# Fitting a nanobody to a helical FliJ family protein

The starting design was a 125-residue nanobody modelled against the helices of a flagellar FliJ family protein from Nocardioides. Every structure and binding outcome here was computed, not measured.

Target sequence: MTHLDDRGLRAVARVRSVREQDSRIGLQQAVAQVRETTSALVVLEEQLESGVEALGVARGSLADFRALQLGVDALNRRVHESRSSLLAAEVVARAARDRWAADHSRLRAVETLLANRALERRREAARAEARELDDVAGRGWLRGRRAATERARSSRHSSGGAA

Starting nanobody: QVQLVETGGGLVQAGGSLRLSCAASGRITPGDPMAWFRQAPGTEREFVALIFLSGRAKYADSVKGRFVISRDNDKNMAYLQMNSLKSEDTAIYYCGAIINYTGPIKNLVKAIDYWGQGTQVTVSS

Numbering is sequential along each chain, not by an antibody scheme. In the binder's CDR2, Leu53 lay against target Leu41, Arg83, Leu86 and Leu87, while Phe52, Ser54, Arg56 and Lys58 met an acidic patch formed by target Glu45 and Glu49. CDR1 touched target Arg83 and Leu87, CDR3 reached target Glu49, and the framework made polar contacts with target Glu90 and Arg94.

## 1. Pro30Ile, Arg56Thr, Ile99Val, Tyr101Phe

The predicted verdict on these replacements was much worse binding, so the start remained the working design. Binder Arg56 had formed salt bridges with target Glu45 and Glu49, which short, neutral threonine cannot do. That is a plausible cause, though the variant gave no reliable pose to inspect.

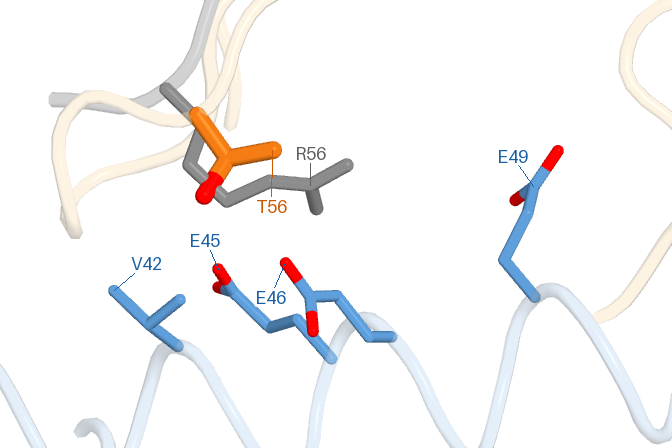
Arg56Thr, with the old side chain gray, the new one orange, and target Val42, Glu45, Glu46 and Glu49 blue. The close-ups each come from a single predicted structure, whose polar contacts are dashed; the discussion ignores those that don't recur across predictions.

## 2. Ser54Ala, Arg56Ser

If tested, this pair should fall far behind the working design. The binder could not be placed with confidence. Alanine lacks the hydroxyl with which Ser54 had hydrogen-bonded to target Glu45, and serine lacks arginine's charge, so both probably weakened the hold on the acidic patch.

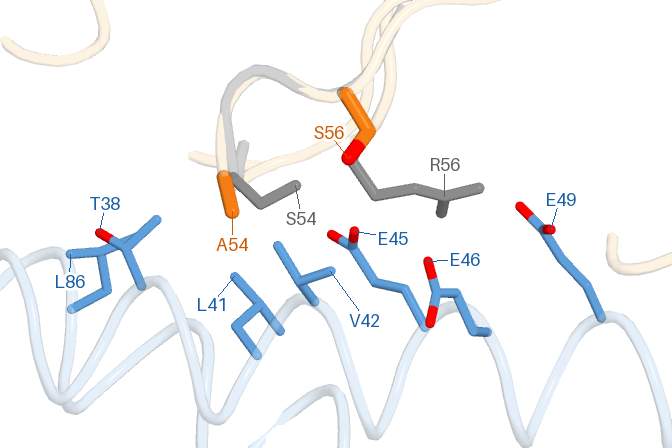
Ser54Ala and Arg56Ser laid onto the earlier pose, near target Leu41, Glu45 and Glu49.

## 3. Pro30Ser, Leu53Phe, Ile99Glu, Tyr101Leu

With these replacements, the nanobody was predicted to bind more readily, and it became the working design. Binder Phe53 kept leucine's neighbours and added a backbone hydrogen bond to target Glu45. Leu101 exchanged tyrosine's contact with target Glu49 for Leu48 and Val52, a natural match for an aliphatic side chain.

CDR3 also gained hydrogen bonds to target Asn76 and His80. Together these gains apparently outweighed the contact that binder position 30 lost with target Leu87.

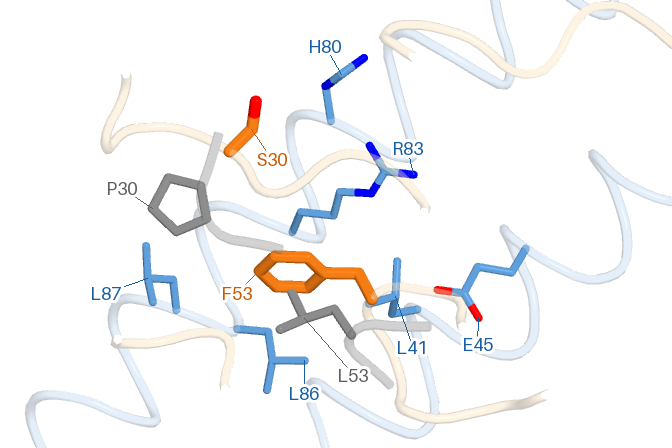
Leu53Phe and Pro30Ser with target Leu41, Glu45, Arg83, Leu86 and Leu87.

## 4. Ser30Thr, Pro33Glu, Phe53Arg, Ile105Arg

Grafting this set onto the working design greatly loosened its predicted grip and left no dependable pose. Binder Phe53 had sat among target leucines and beside Arg83. Arginine there would bring charge into a greasy site next to another positive charge, a likely problem, although the other replacements may have contributed.

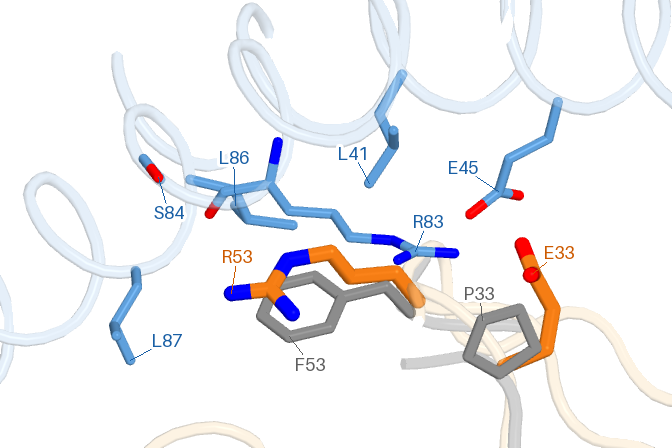
Phe53Arg and Pro33Glu laid onto the earlier pose, near target Leu41, Arg83, Leu86 and Leu87.

## 5. Gly31Val, Asp32Ala

Predicted affinity improved with this pair, and both were carried forward. Binder Val31 kept glycine's backbone hydrogen bond to target Arg83 and added packing against Arg83, Leu86 and Leu87. Ala32 gave up aspartate's salt bridge to that arginine.

The pose shifted, bringing binder Ile28 onto target Arg83 and binder Phe53 onto target Thr38 and Val42, while binder Arg56 lost its bridge to target Glu45. The added nonpolar contact may have more than repaid the lost charge pairs.

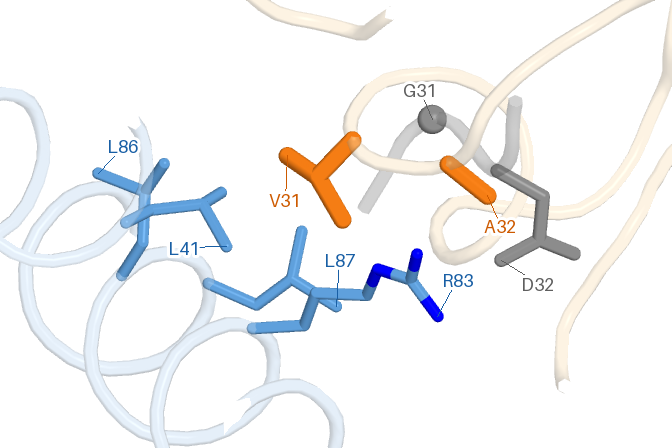
Gly31Val and Asp32Ala near target Arg83, Leu86 and Leu87, with the old binder laid onto the new pose.

## 6. Ile28Pro, Glu99Val

The computed consequence of these replacements was much weaker binding. Binder Pro28 lost isoleucine's packing against target Arg83, whereas Val99 kept its backbone hydrogen bond there. CDR3 gained contact with target Asn76 but slipped off Leu48. Proline may have distorted CDR1, though the contacts hardly explain so large a drop.

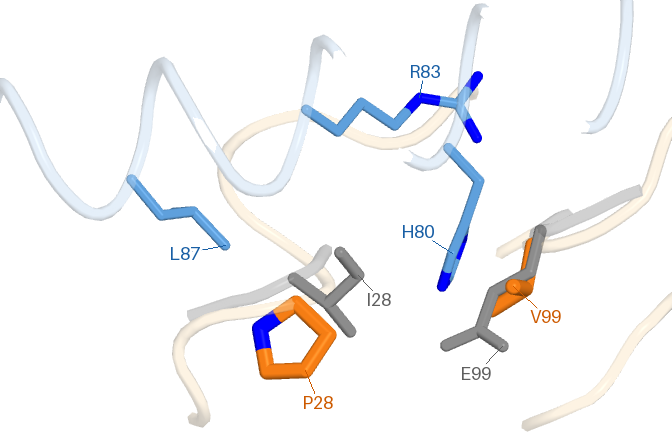
Glu99Val and Ile28Pro with target His80, Arg83 and Leu87.

## 7. Val31Asn, Phe52Leu, Asn100Arg, Thr102Ser

For this set, the modelled verdict was worse binding. Binder Asn31 added a hydrogen bond to the backbone of target Arg83 but left Leu87, and binder Leu52 kept phenylalanine's partners. Arg100 formed a salt bridge with target Asp73, while CDR3 lost packing against target Val52 and Gly56. The new polar contacts seemingly failed to compensate.

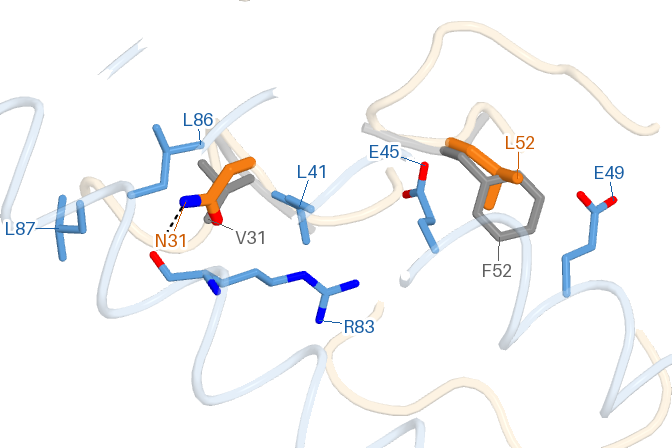
Val31Asn and Phe52Leu with target Glu45, Glu49, Arg83 and Leu87.

## 8. Val31Phe, Phe53Leu, Glu99Gln, Leu101Phe

This variant would be expected to trail the working design in a test. Binder Phe31 reached target Glu90 but lost the backbone hydrogen bond to Arg83. Of phenylalanine's target partners, the smaller Leu53 retained only Leu41, and binder Phe101 lost target Val52. Thinner packing at position 53 was one plausible cause.

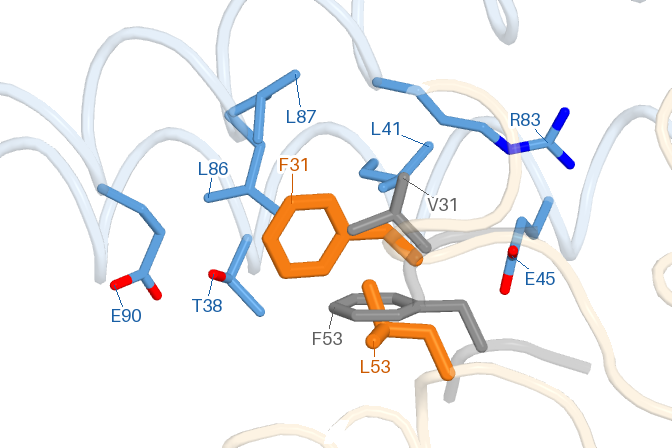
Val31Phe and Phe53Leu with target Leu41, Arg83, Leu86 and Glu90.

## 9. Ser30Met, Pro33Ile

Carrying this pair, the nanobody was predicted to bind more readily, and it became the working design. Where serine had only grazed target Leu87, the long, flexible Met30 lay across target Arg83, Ser84 and Leu87, with a backbone hydrogen bond to Arg83. Binder Ile33 made no lasting contact, so any contribution was probably indirect.

As the pose shifted, binder Ile28 and Val31 largely withdrew from target Arg83, and CDR2 gained packing against target Leu41, Val42 and Arg83.

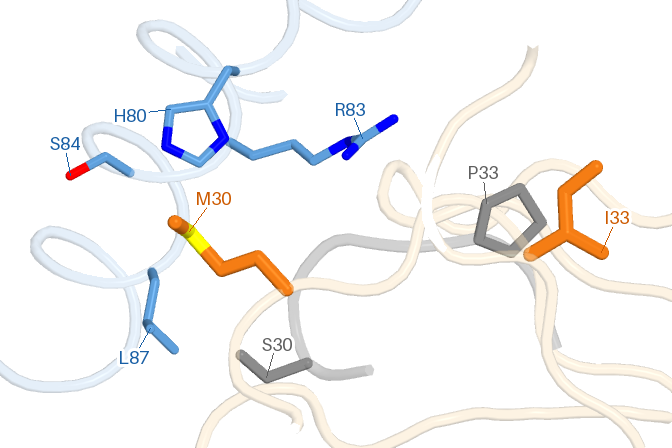
Ser30Met and Pro33Ile near target Arg83, Ser84 and Leu87, with the old binder laid onto the new pose.

## 10. Arg56Met, Thr102Ile

Adding these replacements sharply loosened the modelled grip. In the working design, binder Arg56 bridged target Glu45 and Glu49, whereas methionine merely rested against Glu46. Binder Ile102 stayed marginal, and contacts with target Arg83, Leu87 and Glu90 were lost elsewhere. Length without charge seemed insufficient at position 56.

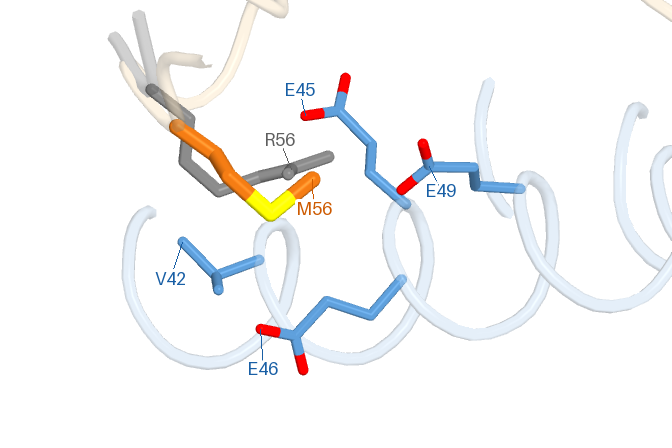
Arg56Met with target Val42, Glu45, Glu46 and Glu49.

## 11. Phe52Asn, Glu99Trp

Predicted affinity was severely compromised by this pair, and no trustworthy pose emerged. Binder Phe52 had packed against target Glu45 and Glu49, a surface that small, polar asparagine may cover poorly. Binder Glu99 had scarcely touched the target, but bulky tryptophan could have disturbed CDR3.

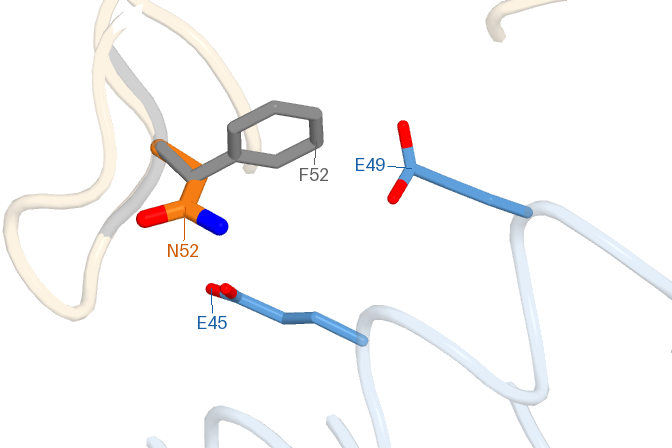
Phe52Asn laid onto the earlier pose, beside target Glu45 and Glu49.

## 12. Val31Ile, Phe53Leu

These conservative replacements resulted in weaker computed binding. Binder Ile31, like valine, only brushed target Arg83, while Leu53 lost phenylalanine's contact with target Leu86. Elsewhere, binder Met30 left target Leu87 and binder Asn73 lost its hydrogen bond to target Glu90. This again suggested that the ring filled its site better than leucine.

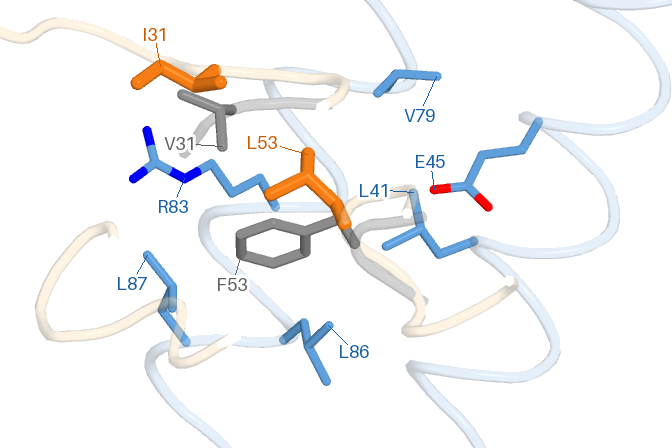
Phe53Leu and Val31Ile with target Leu41, Arg83, Leu86 and Leu87.

## 13. Phe52Arg, Ser54Arg, Arg56Pro, Asn100Met

The predicted verdict here was far worse binding, without a credible pose. The set removed much of CDR2's fit to the acidic patch, along with the Asn100 side chain that had hydrogen-bonded to target Arg83. The new arginines offered no rescue, suggesting that positive charge needs proper placement.

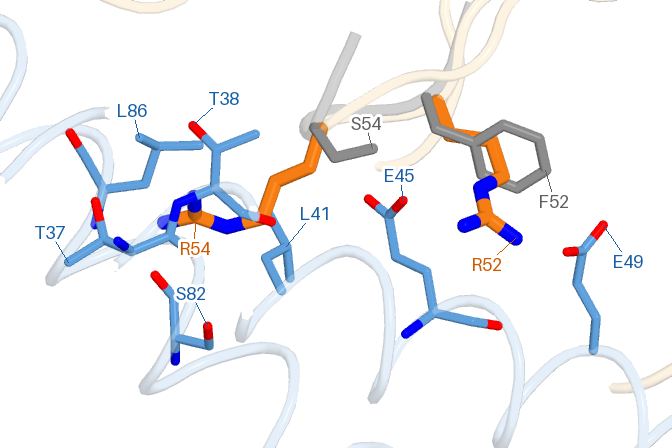
Ser54Arg and Phe52Arg laid onto the earlier pose, near target Leu41, Glu45 and Glu49.

## 14. Leu101Pro, Gly103Asn

If tested, this pair should come out about level with the working design, which was retained. Binder Leu101 had packed against target Leu48, Glu49 and Val52, with a backbone hydrogen bond to Asn76. Proline made only glancing contacts, as did both residues at position 103, and Met30 lost part of its hold. The contacts do not explain this tolerance.

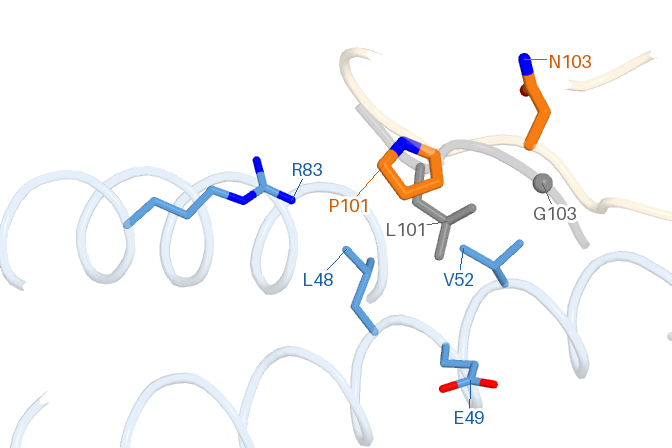
Leu101Pro and Gly103Asn with target Leu48, Glu49, Val52 and Arg83.

## 15. Val31Trp, Ser54Val, Arg56Tyr, Leu101Tyr

So modified, the nanobody was predicted to bind far less readily and could not be positioned reliably. It lost the Ser54 hydroxyl and Arg56 charge that had engaged target Glu45, a likely cost. The new aromatic rings may also have crowded the interface.

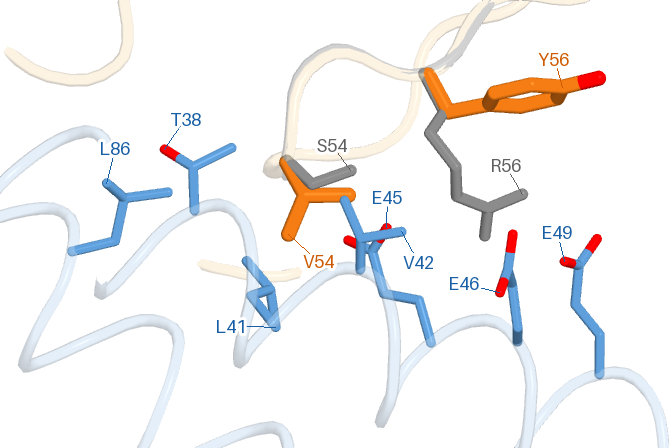
Ser54Val and Arg56Tyr laid onto the earlier pose, near target Val42, Glu45 and Glu49.

## 16. Phe53Met, Arg56Lys

Putting this pair into the working design greatly loosened its predicted grip. Binder Met53 touched target Leu87 instead of Leu86. Lys56 kept the charge but bridged target Glu46 and Glu49, leaving Glu45 and Val42. Arginine's broad, forked tip may suit this patch better, although the effects of the two replacements could not be separated.

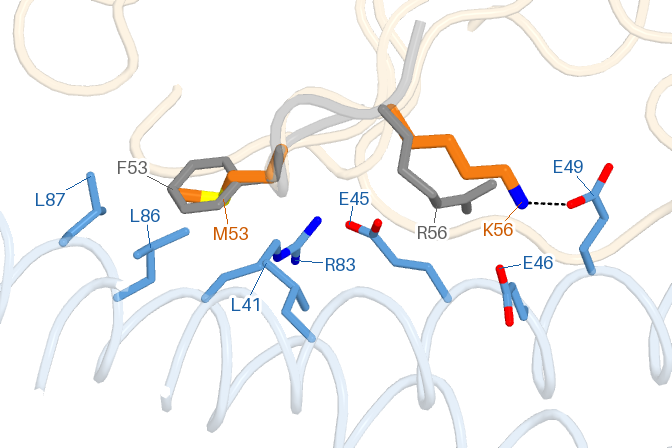
Phe53Met and Arg56Lys with target Glu45, Glu46, Glu49, Leu86 and Leu87.

## 17. Asn100Leu, Leu101Phe

Modelled affinity was compromised by these replacements. Binder Leu100 could not keep asparagine's hydrogen bond to target Arg83, and Phe101 lost target Val52 and Asn76. Since proline had been tolerated at 101, the missing Asn100 bond or the ring's bulk seemed likelier causes than lost packing.

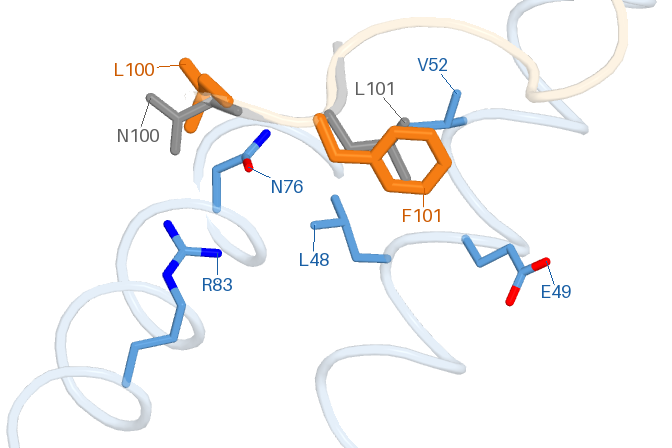
Leu101Phe and Asn100Leu with target Leu48, Val52, Asn76 and Arg83.

## What this target wants from a binder

The best design was variant 9, predicted to bind far better than the start and with a confidently modelled interface. It carried Pro30Met, Gly31Val, Asp32Ala, Pro33Ile, Leu53Phe, Ile99Glu and Tyr101Leu.

Final sequence: QVQLVETGGGLVQAGGSLRLSCAASGRITMVAIMAWFRQAPGTEREFVALIFFSGRAKYADSVKGRFVISRDNDKNMAYLQMNSLKSEDTAIYYCGAIENLTGPIKNLVKAIDYWGQGTQVTVSS

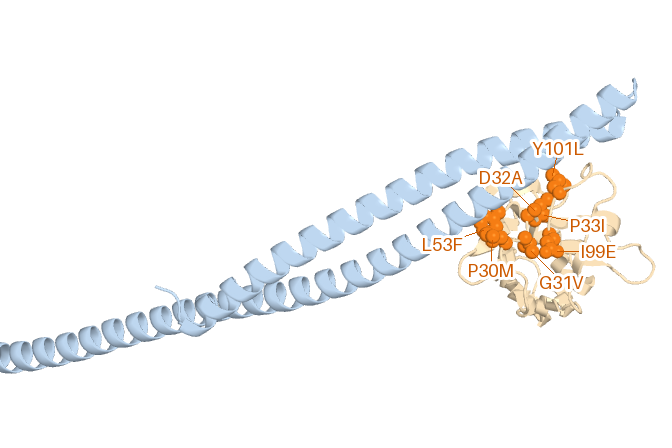
The final complex, with the target pale blue, the binder pale orange and side chains that differ from the start as orange spheres.

Because replacements always came in groups, preferences at single positions remain inferences. At target Glu45 and Glu49, the predictions favored keeping the binder's Phe52 ring, Ser54 hydroxyl and Arg56 charge. Beside target Leu41, Arg83, Leu86 and Leu87, they favored hydrophobic side chains, namely binder Phe53 and Met30 within a less polar CDR1.

In CDR3, they favored a hydrogen-bonding Asn100 and accepted leucine or proline at 101, while variants introducing aromatics there fared worse. Binder Lys58 paired with target Glu49, and framework Asp72, Asn73 and Asp74 engaged target Glu90 and Arg94, but these were never varied.

The predictions argued against trading binder Phe53 for a smaller or charged residue, and most strongly against replacing Arg56: every variant that did so, even with lysine, was computed to bind far worse.